A nanobody against a phosphatase-like domain

The starting design is a nanobody (VHH) of 116 residues, modelled against a patch made mostly of loops on its target, the beta-lactamase hydrolase-like protein phosphatase-like domain-containing protein from Alphaproteobacteria. Every structure and binding outcome here comes from computation rather than experiment.

Target sequence: MDIRQIVEGFAAAPQLAPAEMAEAAAMGFRTILCNRPDGEQPGQPDAAEMEAAARAAGMEFRYLPVFPGAFPGDLIAGMQDALAECDTPILAYCRSGTRSTMLWALAEADKRPVGEIVEAGNRGGYDLQSLVPFLTARS

Starting binder: QLQLVESGGGLVQAGGSLRLSCTASGSTGSAGWFRQGPGKEREFVAVISQTGRGTYYVDSVKGRFTISRDNAKNTLYLQMNSLKSEDTAVYYCAAEDPETDIFNYWGKGTRVTVSS

Backbone model:
């Protein structure tokens, strides 16, 4: 697994496999958050398959799909709810981890300085500079 | 380097229809349409997943626009019905970079003008 620590309690990753859910649980993750819409690529595990594997490993699972280019307000609010309600640490994934990190950033913009959000993304290897105007508007 | 070429723009009266096409030089992941109206910033319109099973639309076009794709032809479509003057814009085709989850490949755009 390619785990990208963003902040305490939240990490991002590229697409995970069902067989990796036991490893994620052994690493101490309590929640898997799927940000990848079903059917993006052939051979992609569906969220239902990922959920079954995560729950069999004793973890919570949330499906909160992020379509490329679209961050509507209800999606951001849903992420805020997940961050507040789910057991930590959370491991979120999409295709590369970028959309998971961007959605986290937008959901945290009202709680953290924009500079801290951008720096957290950089630690995980995700460049959030393109989000700065949107983060500033929500902060 | 993936190339995207839009076609199908033109002048249409309000209430009319147009179908936009975007031909890619190769296979794409997720692909979509954006538009830029006069004096406005570029905005998201619609996206479709690589398999075609997932679609998403901006609220202002839901029920009027339909995105589809034909992977055998490497072609993306936007069927635009019940057009309004607010739909006047340059429409851009975009495709996802396979290494990141962002739209890195863009067409040059096709102009749609909706007259009253």
């Amino acid at each position: 697994m390619d785990i990208r620590q963003i902040v305490e309690g939240f990490a991002a990753a590229p697409q995970l496999a069902p067989a990796e859910m036991a490893e994620a649980a052994a690493m101490g993750f309590r929640t898997i958050l799927c940000n990848r819409p079903d059917g993006e690529q052939p051979g992609q595990p569906d969220a239902a398959e990922m959920e079954a594997a995560a729950r069999a490993a004793g973890m919570e699972f949330r499906y909160l799909p992020v379509f490329p280019g679209a961050f509507p307000g209800d999606l951001i609010a849903g992420m805020q709810d997940a961050l507040a309600e789910c057991d930590t640490p959370i491991l979120a994934y999409c295709r590369s981890g970028t959309r998971s990190t961007m959605l986290w950033a937008l959901a945290e913009a009202d709680k953290r300085p924009v500079g801290e959000i951008v720096e957290a993304g950089n630690r995980g290897g995700y460049d959030l500079q393109s989000l700065v105007p949107f983060l500033t508007a929500r902060s | 380097q993936l190339q995207l070429v839009e076609s199908g723009g033109g002048l249409v009266q309000a209430g009319g229809s147009l179908r936009l096409s975007c031909t890619a030089s190769g296979s794409t992941g997720s692909a979509g349409w954006f538009r830029q109206g006069p004096g406005k910033e570029r905005e998201f319109v619609a996206v479709i997943s690589q398999t075609g099973r997932g679609t998403y639309y901006v609220d202002s076009v839901k029920g009027r626009f339909t995105i589809s794709r034909d992977n055998a032809k490497n072609t993306l479509y936007l069927q635009m019905n019940s057009l309004k003057s607010e739909d006047t814009a340059v429409y851009y085709c975009a495709a996802e970079d396979p290494e990141t989850d962002i739209f890195n490949y863009w067409g040059k755009g096709t102009r749609v003008t909706v007259s009253s």

Residues are numbered sequentially along each chain, not by an antibody scheme. The binder's second recognition loop, CDR2, runs along target Gly39 to Pro42. Its third, CDR3, sets Glu96 and Asp101 against target Arg95 and Arg99. Binder Ser30, Phe44, Val47, Tyr56 and Phe103 gather around the nonpolar target loop from Phe67 to Ala70. Each variant is made from the baseline, the best design so far, and compared with it.

1. Thr51→Leu is predicted to make the binder looser than the baseline. In CDR2, Thr51 hydrogen-bonds to the backbone of target Gly39 and rests against target Gly39, Gln41 and Pro42. Leucine is larger and has no hydroxyl, and either difference could explain why the variant cannot be placed reliably. Threonine stays.

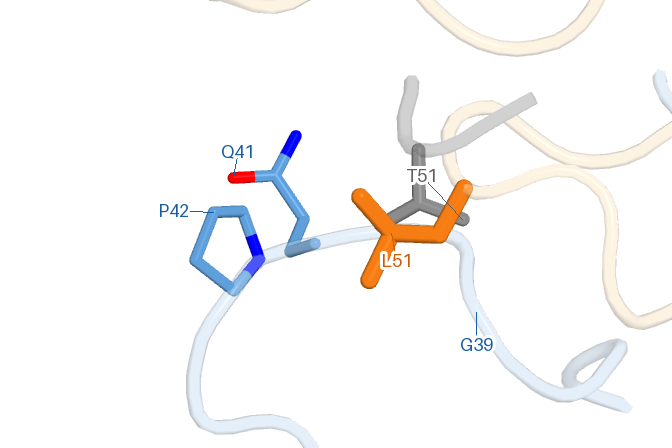
Thr51→Leu beside target Gly39, Gln41 and Pro42, with the old side chain gray, the new one orange and target residues blue. In every panel, a dashed line is a polar contact in that particular model; a bond that most other predictions lack is treated as absent in the text.

2. Gly54→Arg seems to hurt predicted binding badly. This CDR2 glycine only grazes target Phe67, yet with arginine the model finds no convincing arrangement. There is little contact to lose, so the trouble may lie in the added bulk or positive charge. The change is dropped.

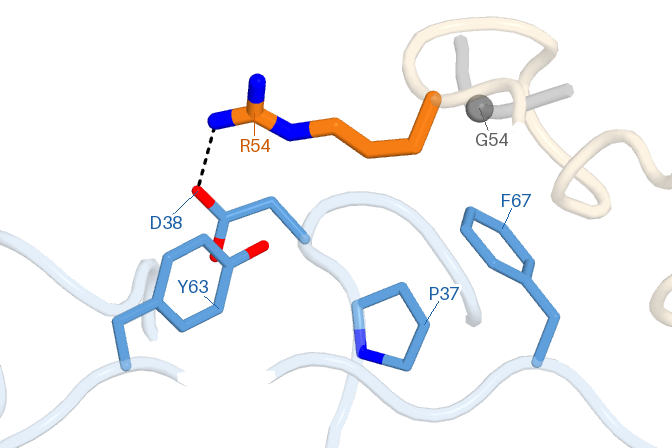
Gly54→Arg with target Pro37, Asp38, Tyr63 and Phe67.

3. Asp101→Leu is a large predicted setback. From CDR3, Asp101 forms salt bridges with target Arg95 and Arg99, and hydrogen-bonds to the target backbone at Arg95 and Ser96 and to that serine's side chain. Such a cluster of positive charges and donors suits a carboxylate. Leucine can satisfy none of them, which probably explains the uncertain placement, and aspartate is kept.

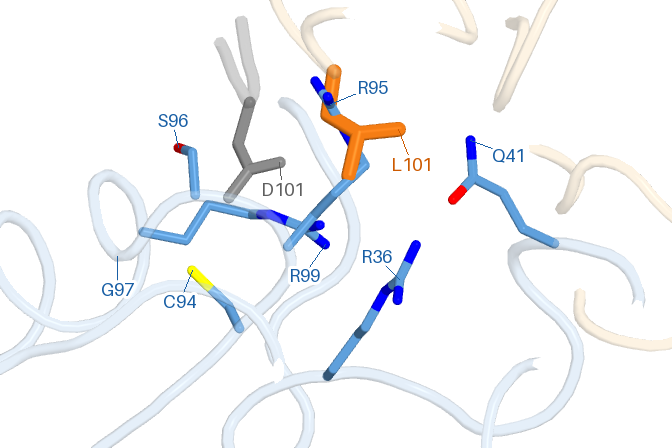
Asp101→Leu, laid onto the earlier design's pose, with target Arg95, Ser96 and Arg99.

4. With Thr51→Val, predicted binding moves downward. Valine has nearly the shape of threonine, but its side chain cannot hydrogen-bond to target Gly39, and no dependable pose emerges. Taken with the leucine result, this suggests that the hydroxyl matters beyond size alone. The baseline stands.

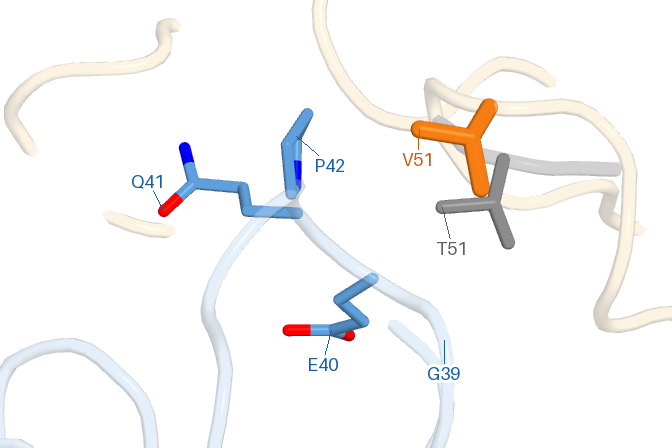
Thr51→Val along target Gly39 to Pro42.

5. Consider Glu96→Gln, which is predicted to hurt binding. Glu96, near the start of CDR3, pairs with target Arg95 and Arg99. Glutamine keeps the length but removes the charge, so weaker electrostatic attraction is a plausible cause, although the variant's contacts are too uncertain to read. Glutamate remains.

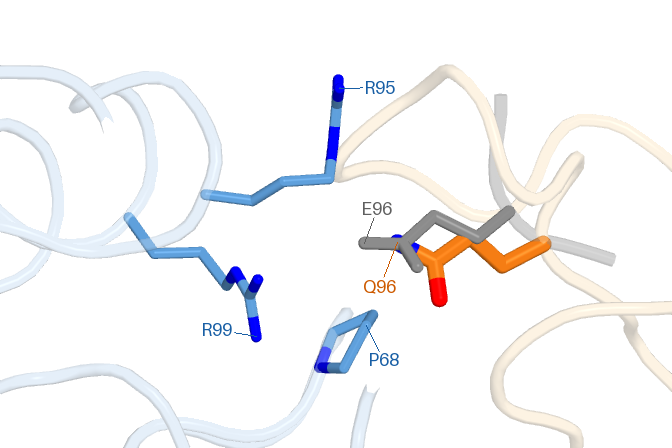
Glu96→Gln with target Pro68, Arg95 and Arg99.

6. The model suggests that Asp101→Gln greatly hinders recognition of the target. Glutamine can hydrogen-bond, but it is longer than aspartate and cannot form salt bridges with target Arg95 and Arg99. Like leucine, it leaves the pose unresolved and is discarded. Polarity alone appears insufficient here.

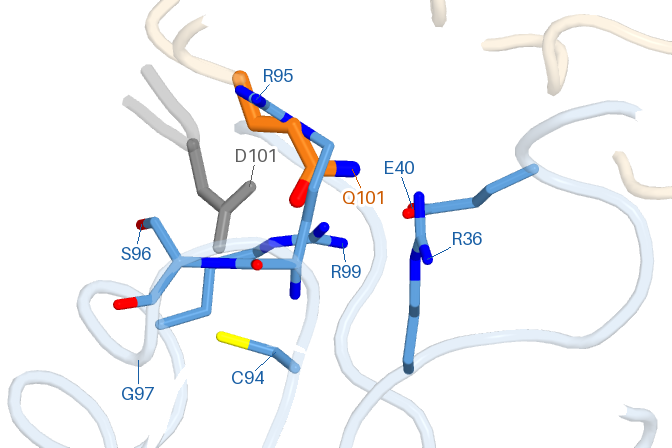
Asp101→Gln, laid onto the earlier design's pose, with target Cys94 to Gly97 and Arg99.

7. Arg53→Thr, Thr55→Val and Asp97→Lys together are expected to give a looser binder. In the baseline, Arg53 forms a salt bridge with target Asp46, Thr55 brushes target Phe67, and the backbone of Asp97 hydrogen-bonds to target Arg95. Removing the salt bridge could cost something, as could putting lysine near an arginine. With the changes combined and the pose uncertain, none can be singled out, and none is kept.

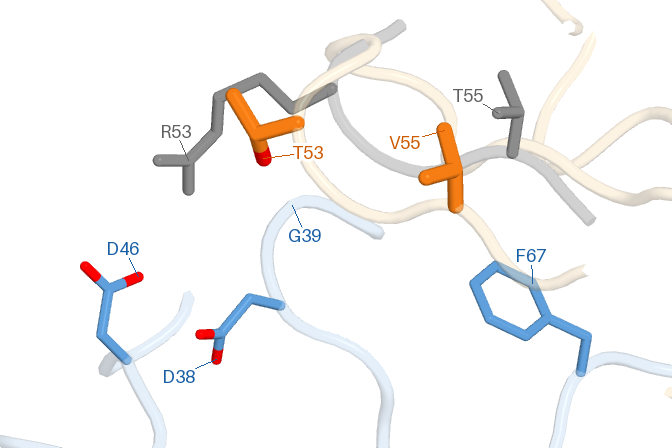
Arg53→Thr and Thr55→Val with target Asp38, Gly39, Asp46 and Phe67.

8. Phe103→Tyr seems to do great harm to modelled binding. This CDR3 ring lies against target Pro68 and Gly69. Tyrosine adds only a hydroxyl, yet the binder loses its well-defined placement, perhaps because that group finds neither room nor a partner. Phenylalanine is retained.

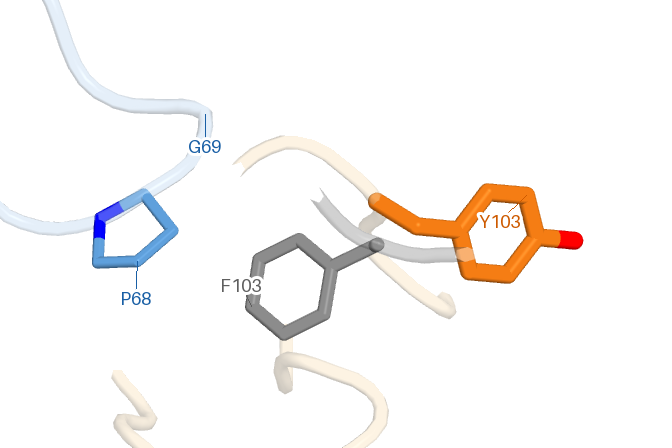
Phe103→Tyr beside target Pro68 and Gly69.

9. Gln50→Glu is a predicted improvement. This CDR2 position keeps its backbone-to-backbone hydrogen bond with target Glu40 but no longer leans on target Gln41, while binder Ile102 gains contact with target Thr98. The local contacts do not explain the gain. The variant becomes the baseline.

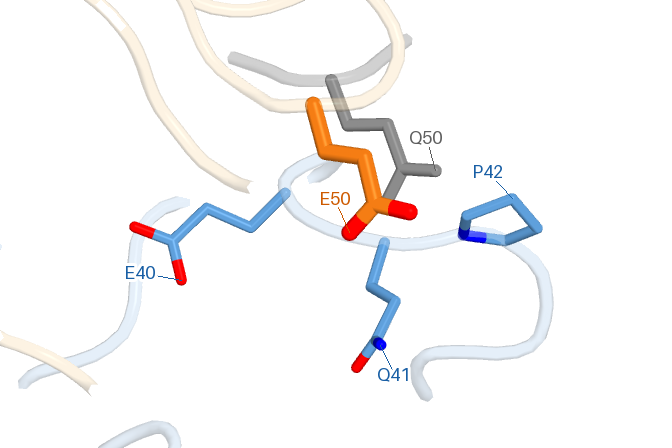
Gln50→Glu with target Glu40, Gln41 and Pro42.

10. With Gly29→Leu, predicted binding moves sharply upward. The glycine, in CDR1, scarcely reaches target Arg95, whereas leucine lies against it. Arginine has a hydrocarbon stem beneath its charged tip, and covering that stem may account for the benefit, which comes even though binder Glu96 loses its salt bridge to the same arginine. Leu29 joins Glu50 in the baseline.

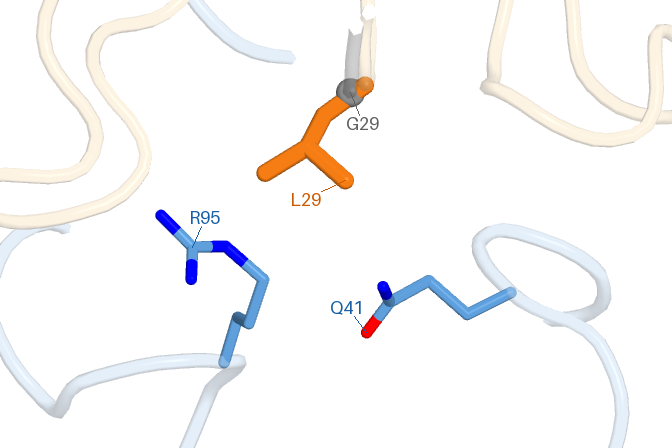
Gly29→Leu beside target Gln41 and Arg95.

11. Consider Ser49→Ala, which leaves predicted binding about the same. In CDR2, alanine preserves the contact with target Glu40 but gives up serine's hydrogen bond to the backbone of target Gly39. That bond appears dispensable, possibly because binder Thr51 also engages that glycine. The baseline keeps serine.

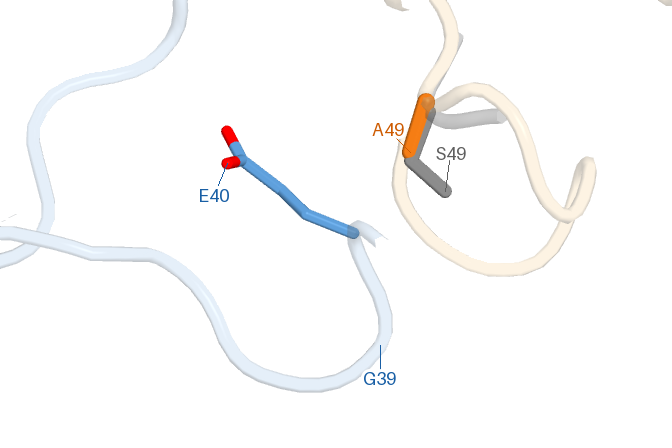
Ser49→Ala with target Gly39 and Glu40.

12. The model suggests that Ser49→Ala, Gly54→Ala and Pro98→Glu together enhance recognition. Ala49 again lacks the bond to target Gly39, Ala54 lightly touches target Asp38, Gly39 and Phe67, and Glu98 in CDR3 keeps the backbone hydrogen bond to target Arg95. Binder Thr51 gains packing against target Gly39, while binder Val47 loses it at target Pro68. Since Ser49→Ala alone is neutral, the gain may involve Ala54 filling a little space or Glu98 adding negative charge near the target's arginines, but neither is tested alone. All three changes enter the baseline.

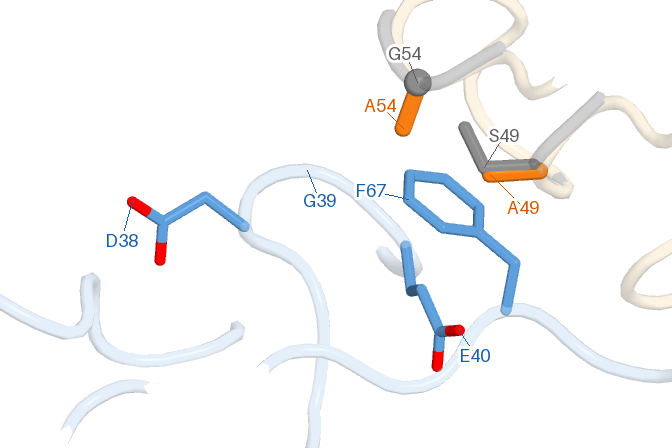
Ser49→Ala and Gly54→Ala with target Asp38, Gly39, Glu40 and Phe67.

13. Ile102→Gln is predicted to make the binder neither tighter nor looser. This CDR3 residue trades contact with target Thr98 for contact with target Met102, and adds hydrogen bonds to target Ser130 and the backbone of target Asp127. The new bonds may only repay the cost of stripping water from the amide. Isoleucine stays.

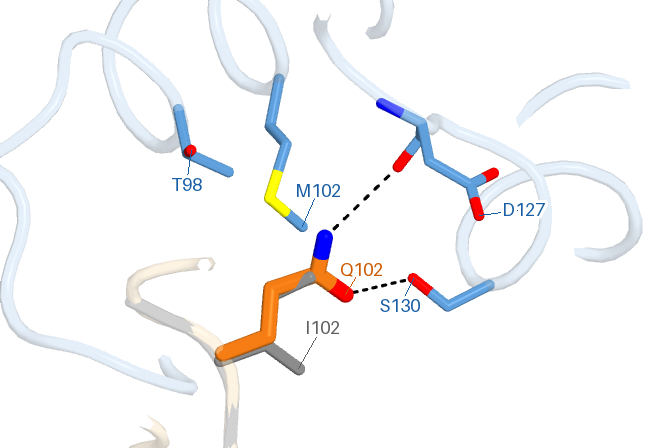
Ile102→Gln with target Thr98, Met102, Asp127 and Ser130.

14. Tyr56→Met seems to hurt computed binding severely. Tyr56, at the end of CDR2, sits against target Phe67 and Ala70. Methionine reaches both and also target Pro72, and binder Ala54 gains packing against target Phe67, but binder Phe44 loses target Gly69. A flexible chain apparently cannot replace a broad, rigid ring, even with a wider reach. The change is dropped.

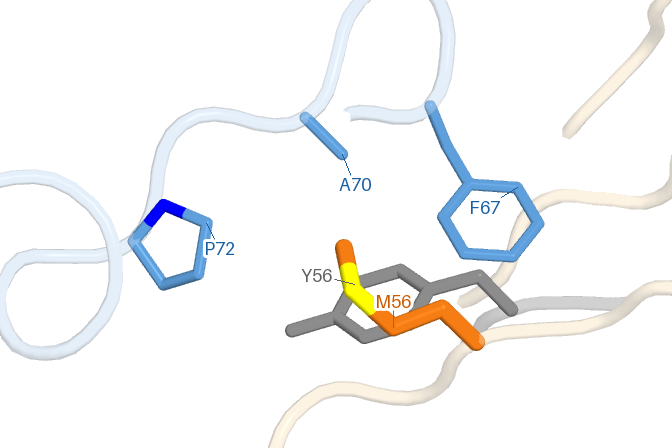
Tyr56→Met with target Phe67, Ala70 and Pro72.

15. Thr55→Met, Glu98→Gln and Phe103→Gln together are a large predicted setback. Met55, like threonine, only skims target Phe67. Gln98 loses the backbone bond to target Arg95, and Gln103 hardly meets target Pro68 and Gly69. Also lost are binder Thr51's packing against target Gly39 and binder Thr100's backbone bond to target Thr98. The earlier sensitivity of Phe103 makes its replacement a suspect, but the effects cannot be separated. The baseline is unchanged.

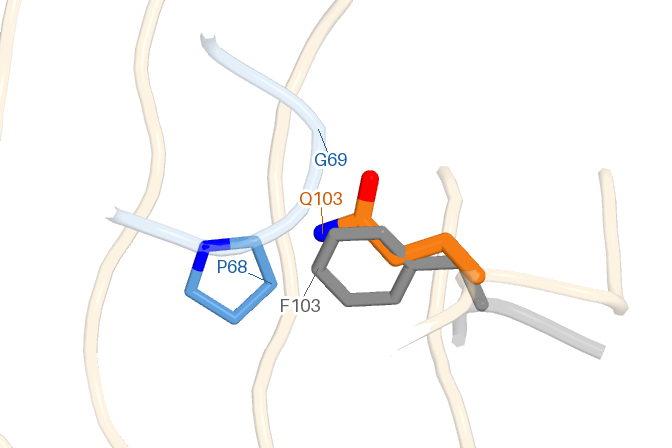
Phe103→Gln beside target Pro68 and Gly69.

16. With Leu29→Ile, Thr51→Val and Ile102→Tyr, predicted binding moves steeply downward. Ile29 makes only glancing contact with target Gln41 and Arg95, and Val51 loses both hydrogen bond and packing at target Gly39. Tyr102 keeps target Thr98, reaches target Met102 and bonds to the backbone of target Asp127, while binder Val47 regains target Pro68. These gains evidently do not compensate. Thr51→Val is unfavorable alone and probably contributes, though the other changes' shares are unknown. None is carried forward.

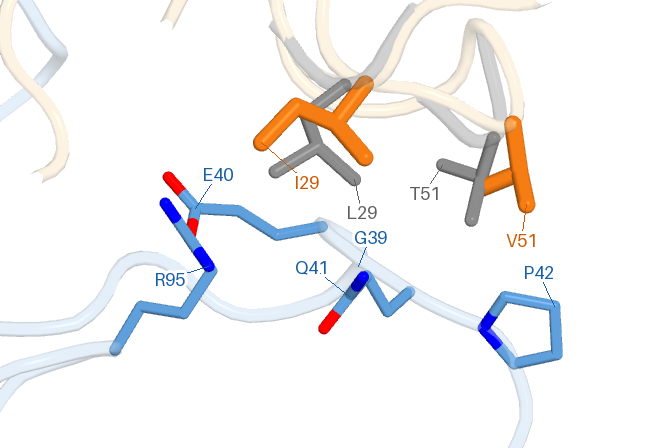
Thr51→Val and Leu29→Ile with target Gly39 to Pro42 and Arg95.

17. Consider Tyr56→Leu, which is predicted to hurt binding greatly. Leucine keeps contact with target Phe67 but loses target Ala70. Binder Ala54 again gains target Phe67, binder Phe44 again loses target Gly69, and binder Thr100 loses its backbone bond to target Thr98. Alongside the methionine result, this suggests that hydrophobicity cannot substitute for tyrosine's shape. Tyrosine is kept.

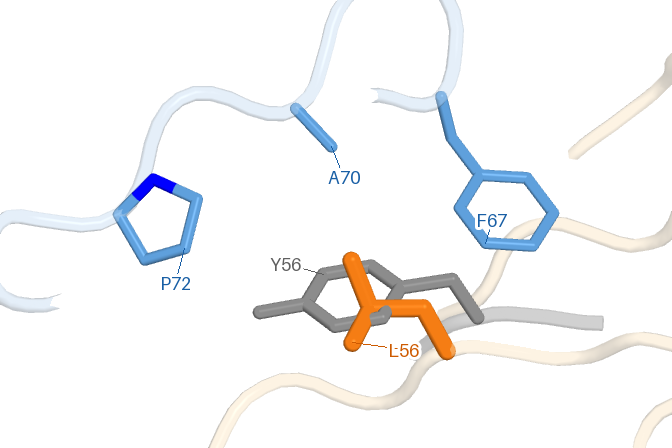
Tyr56→Leu with target Phe67, Ala70 and Pro72.

The best design overall is variant 12, which carries Gly29→Leu, Ser49→Ala, Gln50→Glu, Gly54→Ala and Pro98→Glu and is predicted to bind far better than the start. In its confidently modelled interface, binder Glu50 also hydrogen-bonds to target Gln41, and binder Glu96 again pairs with target Arg95.

Final binder: QLQLVESGGGLVQAGGSLRLSCTASGSTLSAGWFRQGPGKEREFVAVIAETGRATYYVDSVKGRFTISRDNAKNTLYLQMNSLKSEDTAVYYCAAEDEETDIFNYWGKGTRVTVSS

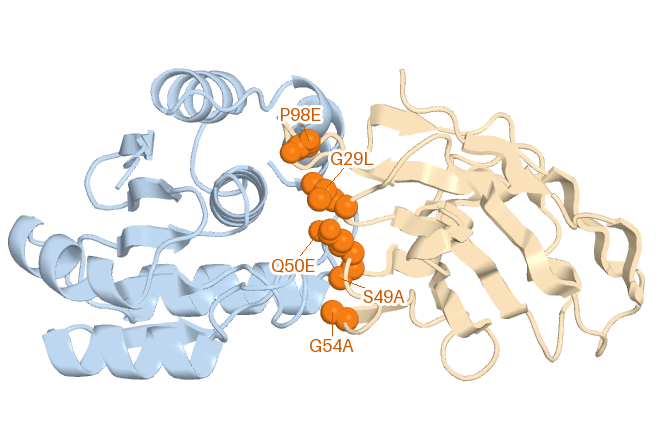
The whole final complex, with the target pale blue, the binder pale orange and the side chains that differ from the start as orange spheres.

The predictions favor a binder that meets each part of this site with different chemistry. Target Arg95 and Arg99 call for carboxylates, above all binder Asp101 and then Glu96, with Leu29 supplying nonpolar contact. The target loop from Phe67 to Ala70 favors the aromatic rings of binder Tyr56 and Phe103. Along target Gly39 to Pro42, the preference is for the small hydroxyl-bearing side chain of binder Thr51, with glutamate at 50. Binder position 49 accepts serine or alanine, 102 accepts isoleucine or glutamine, and Ala54 and Glu98 are supported only as part of a combination. The predictions argue against neutralizing binder 96 or 101, removing the hydroxyl at 51, adding one at 103, placing arginine at 54, or exchanging the ring at 56 for an aliphatic chain.